Minibinder design against a class III aminotransferase

The target was a class III aminotransferase from Alphaproteobacteria.

Target sequence: MACAVAHENLVIIEREHLVEKAGQSGAILHRALASIIGDHPLVGEIRGIGLLAGIELVRDRQSRSAYPLEMGLCSHIANAVLMKGVIIRPTGNSLVICPPFIITEAEIDRIVSALAQGLDEVYAQIQKG

Starting binder sequence: SPMQEMYLKDFIGAVGNLAILALAVANDDSLSDDEKEEILEELAEPLKAEVEFFVEKWSEASQ

Nothing was measured in a lab: all structures were predicted, and each outcome was judged from a computed assessment of the interface.

The first candidate changed Gly16 to Val and Ala24 to Met in the binder's first helix, where the original residues grazed target Phe101 and Val19, respectively. It came out far behind the starting design in the prediction. The model could not place the binder with confidence, so there were no new contacts to read. One or both sites may have lacked room for a larger side chain.

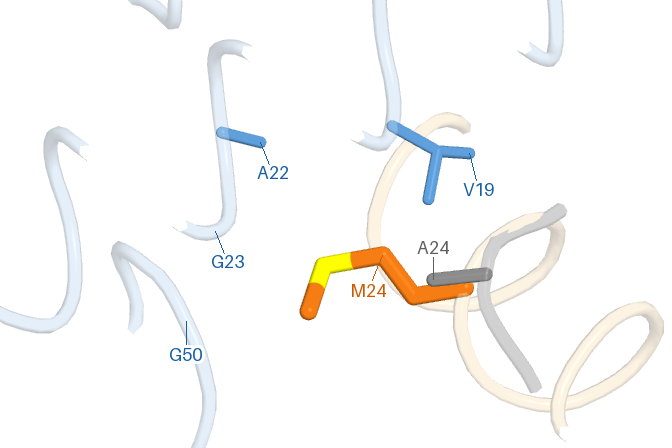
Ala24 to Met near target Val19, Ala22 and Gly50, with the old side chain in gray, the new one in orange and target residues in blue. Each close-up shows one of several predicted models, with close polar atoms joined by dashes; the text counts only contacts that most of the models share.

The next candidate changed Met6 to Arg and Asn27 to His, at opposite ends of the first helix. Met6 had rested against target Ile87, while Asn27 had just reached target Arg15. The pair was predicted to be harmless but brought no gain, and the starting design remained the current lead. Arg6 kept the Ile87 contact and added a hydrogen bond to the backbone of target Gly85, and His27 stayed at the fringe. Arginine's long hydrocarbon stem probably stood in for methionine.

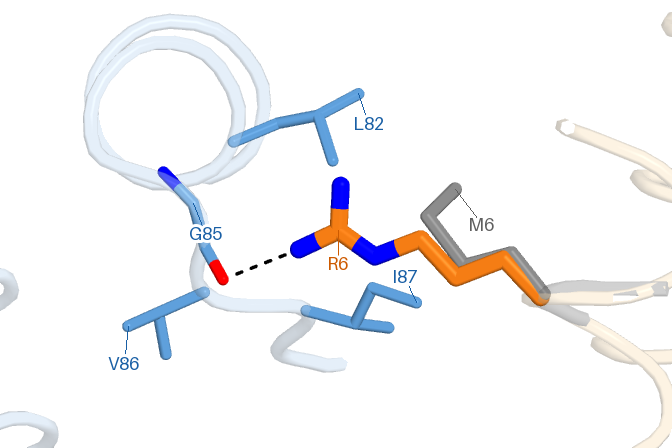
Met6 to Arg beside target Leu82, Gly85 and Ile87.

Leu21 to Ile, in the first helix, was paired with Phe53 to Tyr, in the second. Leu21 had lain against target Ile49 and Leu52, and Phe53 against target Ile87 and Arg89. This candidate was inferior by the score. Both new residues kept those partners, and Tyr53 also reached target Pro90, so the contacts did not explain the decline.

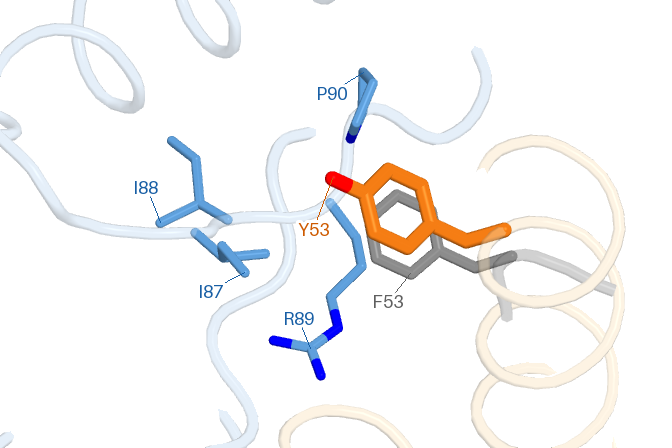
Phe53 to Tyr with target Ile87, Arg89 and Pro90.

Another candidate changed Asp10 to Glu and Leu21 to His. Asp10, in the first helix, had touched target Ile87 and formed a salt bridge with target Arg89, while Leu21 had covered target Ile49 and Leu52. The changes were predicted to be very harmful, and no reliable binding arrangement emerged. A polar ring may have suited those hydrophobic side chains poorly, though the longer acid could also have contributed.

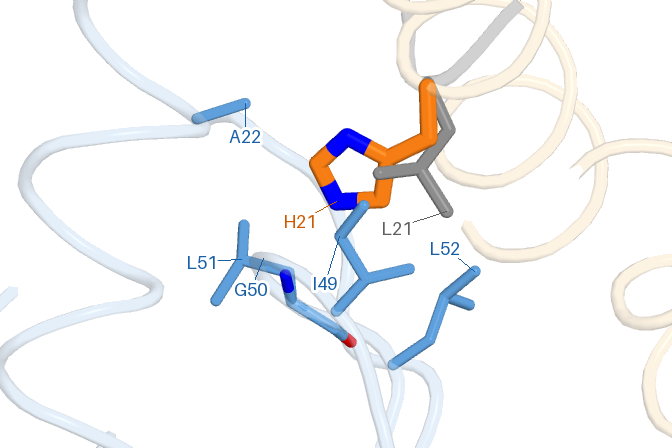
Leu21 to His among target Ile49, Gly50, Leu51 and Leu52.

Gly13 to Leu and Ile20 to Glu came next, both in the first helix. Gly13 had skimmed target Pro99, Pro100 and Phe101, and Ile20 had nestled among target Leu18, Val19 and Phe101. The prediction put this candidate far behind, with its position on the target uncertain. Crowding at position 13 and a charge in a hydrophobic patch at position 20 were both plausible causes.

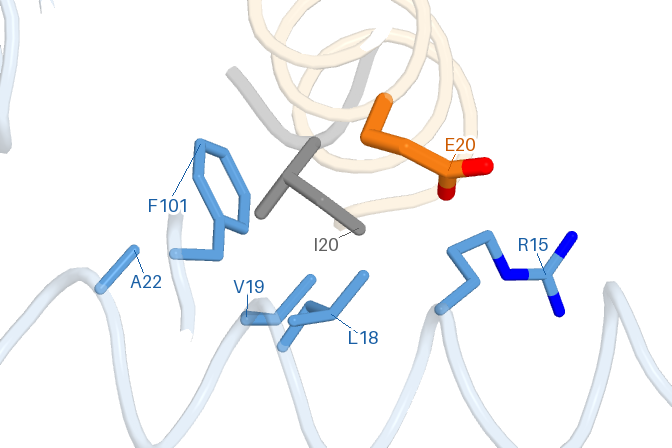
Ile20 to Glu near target Leu18, Val19 and Phe101.

Ala24 to Gly was tried alone, removing a methyl group from a residue in light contact with target Val19. It was predicted to be helpful, and this candidate became the current lead. Gly24 still only brushed Val19, so the contacts gave no clear reason. Glycine usually costs helix stability, but here the missing side chain may have let the helix settle more comfortably against the target.

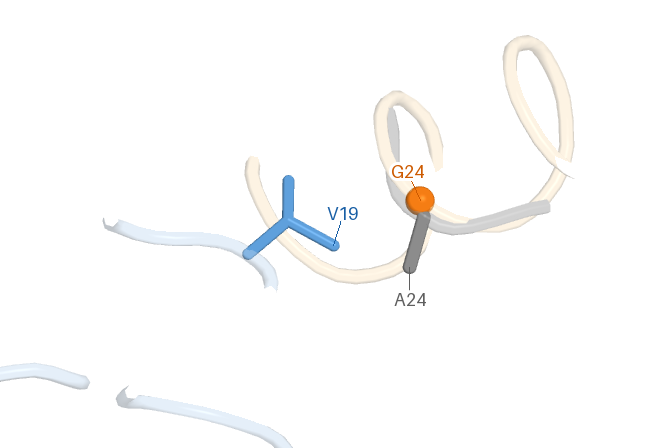
Ala24 to Gly opposite target Val19.

With Gly24 carried forward, a candidate changed Asp10 to His and Leu21 to Asp. Asp10 had engaged target Ile87 and Arg89, and Leu21 target Ile49 and Leu52. The result was far inferior by the score. His10 kept Ile87 but had no salt bridge, Asp21 retained only a faint contact with Ile49, and binder Asn17 lost its packing against target Pro99. A carboxylate was probably a poor replacement for leucine on this hydrophobic surface, although its effect was not isolated.

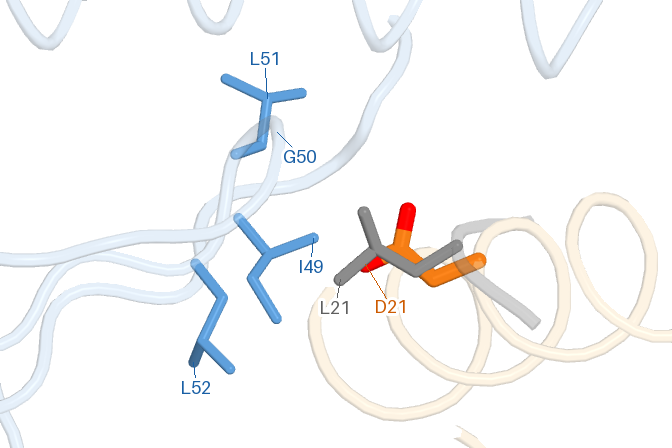
Leu21 to Asp beside target Ile49 and Leu52.

Asp10 to Tyr was then combined with Asn27 to Met. Asp10 had its contact with target Ile87 and its salt bridge to target Arg89, whereas Asn27 had no consistent partner in the current lead. The candidate came out ahead in the prediction, and both changes were kept. Tyr10 lay against Ile87 without the salt bridge, and Met27 lightly touched target Glu16. The bridge was therefore dispensable in this combination. An aromatic ring may have covered Ile87 better, but either change could have supplied the gain.

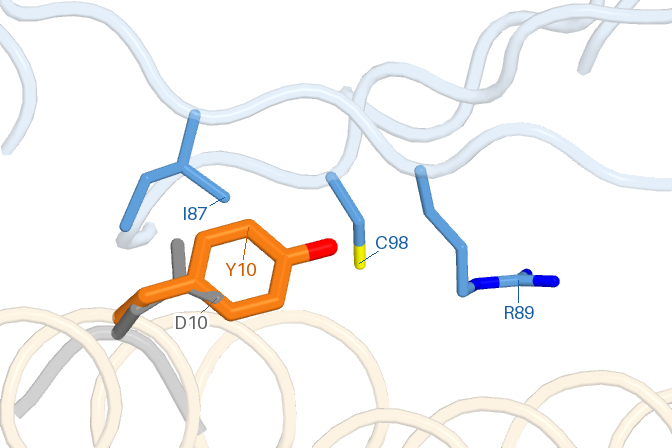
Asp10 to Tyr with target Ile87, Arg89 and Cys98.

The following candidate changed Asn17 to His and Glu50 to Gln. Asn17, midway along the first helix, had hydrogen bonded to the backbone of target Leu51 and Pro99 and fitted against them and target Cys98. Glu50, in the second helix, had formed a salt bridge with target Arg89. Together the changes were predicted to be very harmful, and the model found no dependable placement. Histidine likely could not reproduce the amide's hydrogen bond geometry, and glutamine lacked the charge that paired with arginine.

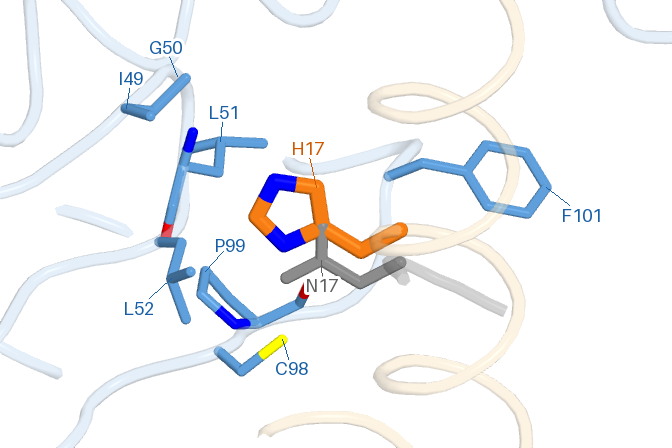
Asn17 to His among target Leu51, Cys98 and Pro99.

Leu21 to Met went in with Phe53 to Asn. In the current lead, Leu21 contacted target Ile49 and Leu52, and Phe53 spanned target Ile87, Arg89 and Pro90. By the score, this candidate was far inferior. Met21 kept both partners and binder Met6 gained a contact with target Gly85, but Asn53 held only Arg89. Loss of the broad aromatic surface seemed the likelier cause.

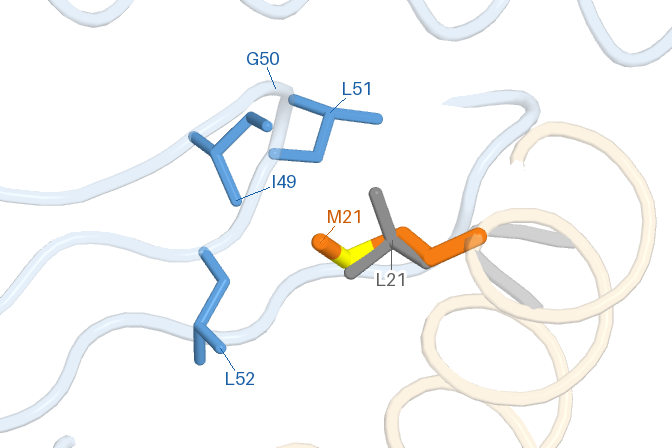
Leu21 to Met next to target Ile49 and Leu52.

Ala14 to Arg was a single change at a first-helix residue that had sat against target Cys98. It came out far behind in the prediction and left the binder without a well-defined position. The alanine probably occupied a tight space that could not take a long, charged side chain, and nearby target Arg89 may have added repulsion.

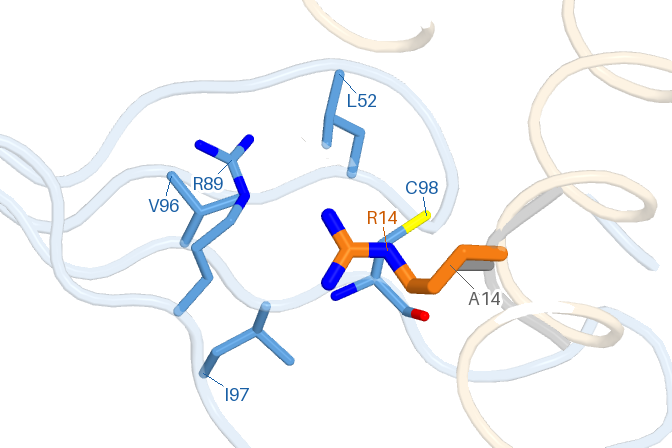
Ala14 to Arg near target Leu52, Arg89, Val96 and Cys98.

Gly24 to Ile was combined with Phe53 to Tyr. Gly24 had grazed target Val19, and Phe53 had covered target Ile87, Arg89 and Pro90. The combination was predicted to be very harmful. Ile24 now pressed against Val19, but binder Ile20 and Leu23 both lost their contact with it. Tyr53 made a hydrogen bond to the backbone of target Ile88 and kept Arg89 and Pro90, while giving up Ile87. Bulk at position 24 may have propped the helix away from the target, gaining a contact at its neighbors' expense.

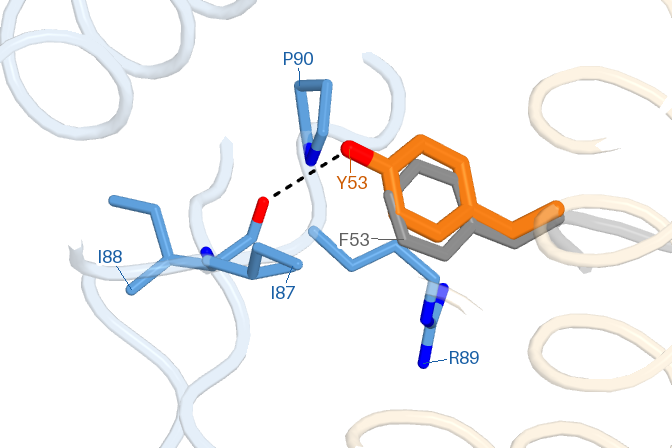
Phe53 to Tyr alongside target Ile87, Ile88, Arg89 and Pro90.

Gly13 to Val was tested alone, at a site in slight contact with target Pro99 and Pro100. It fell far behind the current lead in the prediction. Val13 made a fuller contact with Pro100, but binder Asn17 lost its hydrogen bond to target Leu51 and its packing against target Leu51 and Cys98. The branched side chain apparently acted as a wedge, displacing the asparagine one helical turn away.

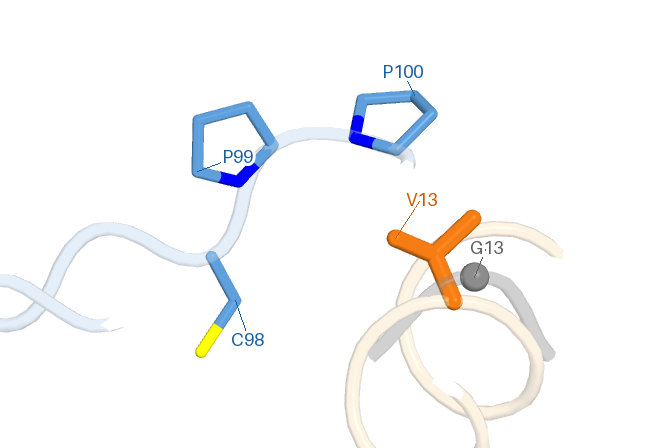
Gly13 to Val facing target Cys98, Pro99 and Pro100.

A further candidate changed binder Leu18 to Tyr and Phe53 to Ala. The leucine, in the first helix, had touched target Cys98, and Phe53 had lain across target Ile87, Arg89 and Pro90. It was far inferior by the score. Tyr18 kept Cys98 and added target Leu52, and binder Leu21 picked up target Gly50, but Ala53 reached only Arg89. The added contacts probably did not make up for the missing ring, although tyrosine may also have fitted poorly.

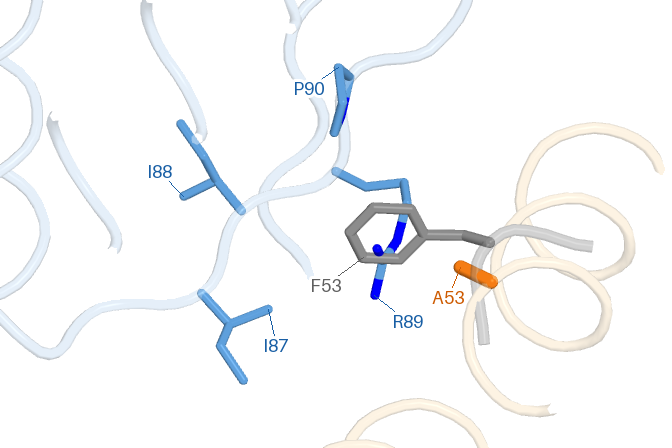
Phe53 to Ala with target Ile87, Arg89 and Pro90.

Gly16 to Leu and Ala49 to Trp enlarged one small residue on each helix. Gly16 had made only glancing contact with target Phe101, as had Ala49 with target Arg89. The pair was predicted to be very harmful, and no trustworthy complex was obtained. This echoed the earlier valine at position 16 and suggested limited room there, but both candidates had carried a second bulky change.

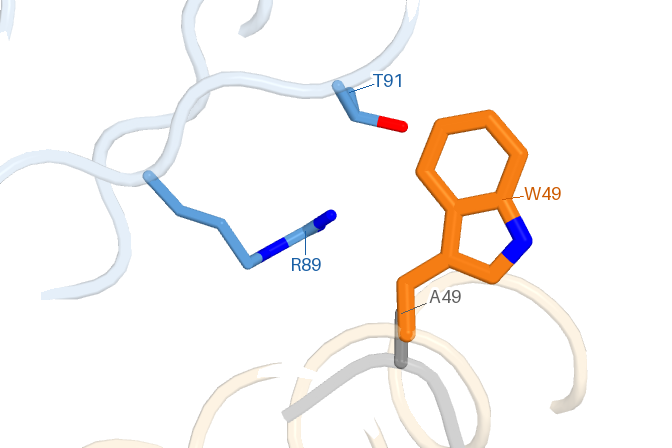
Ala49 to Trp beside target Arg89 and Thr91.

Ala49 to Lys and Glu50 to Val altered neighbors in the second helix. Ala49 had brushed target Arg89, while Glu50 had lain against it in a salt bridge. The candidate came out far behind in the prediction, and its docking was unresolved. Removing an acid and adding a positive charge next to the arginine likely turned local attraction into repulsion.

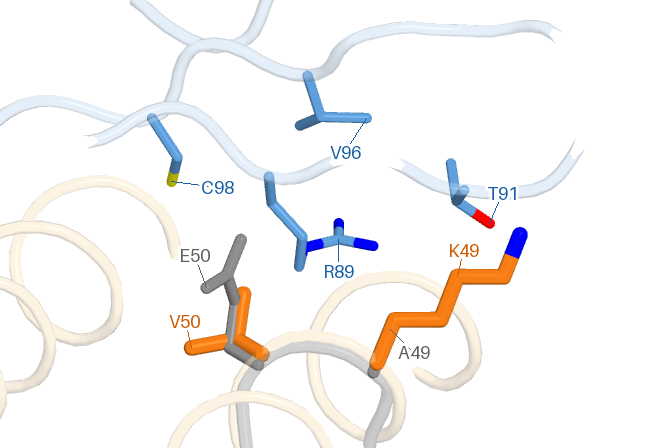
Glu50 to Val and Ala49 to Lys, laid onto the earlier design's pose, near target Arg89, Thr91, Val96 and Cys98.

Pro46 to Ile and Ala49 to Glu were also in the second helix. Pro46 had rested on target Leu52, and Ala49 had just reached target Arg89. This candidate was superior by the score and became the current lead. Ile46 kept the Leu52 contact, and Glu49 formed a salt bridge with Arg89 alongside that of Glu50. The extra acid plausibly complemented the arginine, while replacing proline may have steadied the helix. Their contributions were not separated.

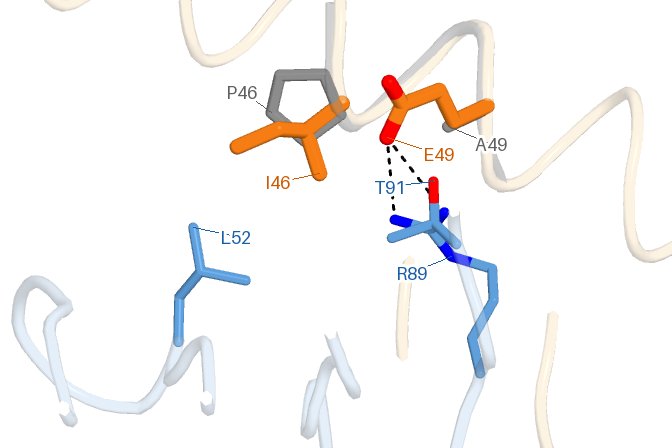
Pro46 to Ile and Ala49 to Glu with target Leu52, Arg89 and Thr91.

Ile20 to Val was paired with Ser59 to Glu. Ile20 had contacted target Leu18, Val19 and Phe101, while Ser59, near the end of the second helix, had no regular partner. The prediction put the candidate about level with the current lead, and neither change was kept. Val20 lost target Leu18 but held Val19 and Phe101, and Glu59 stayed out of the interface. A smaller hydrophobic residue seemed sufficient at position 20.

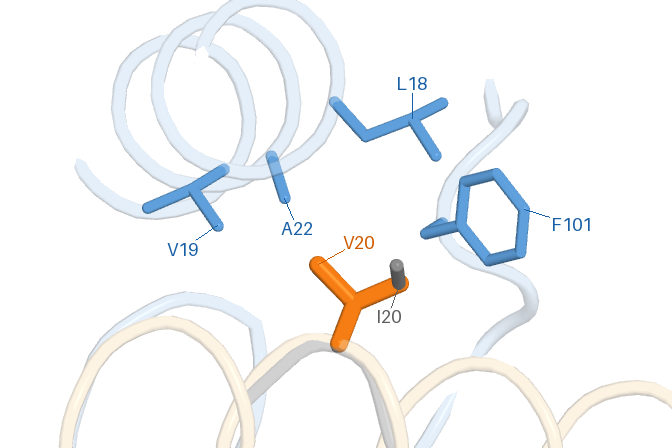
Ile20 to Val among target Leu18, Val19 and Phe101.

The best design overall carried Asp10 to Tyr, Ala24 to Gly, Asn27 to Met, Pro46 to Ile and Ala49 to Glu. It came out far ahead of the starting design in the prediction, and its interface was modelled with confidence.

Final binder sequence: SPMQEMYLKYFIGAVGNLAILALGVAMDDSLSDDEKEEILEELAEILKEEVEFFVEKWSEASQ

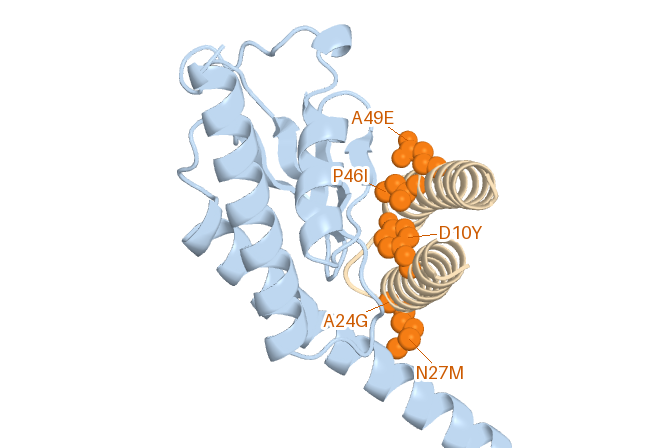
The whole final complex, with the target in pale blue, the binder in pale orange and side chains that differ from the start as orange spheres.

The predictions favored a first helix lying close against the target, with binder Asn17 hydrogen bonded to the backbone of target Leu51 and Pro99. Hydrophobic binder residues flanked it: Met6, Tyr7 and Tyr10 on target Ile87, Leu18 on target Cys98, Ile20 and Leu23 around target Val19, and Leu21 on target Ile49 and Leu52. Arginine at binder position 6 and valine at 20 were tolerated. Small residues were preferred at binder positions 13, 14 and 24, as single changes showed, and probably at 16.

On the second helix, the predictions favored acids at positions 49 and 50 facing target Arg89, a hydrophobic residue at 46 against target Leu52, and phenylalanine at 53 across target Ile87, Arg89 and Pro90. Binder Glu42 also paired with target Arg47 in the final model. Every candidate that replaced binder Asn17, Leu21, Glu50 or Phe53 fell behind, though always with a second change present. The predictions thus argued against bulk where the first helix approached most closely, polar or charged residues at positions 20 and 21, and positive charge beside target Arg89.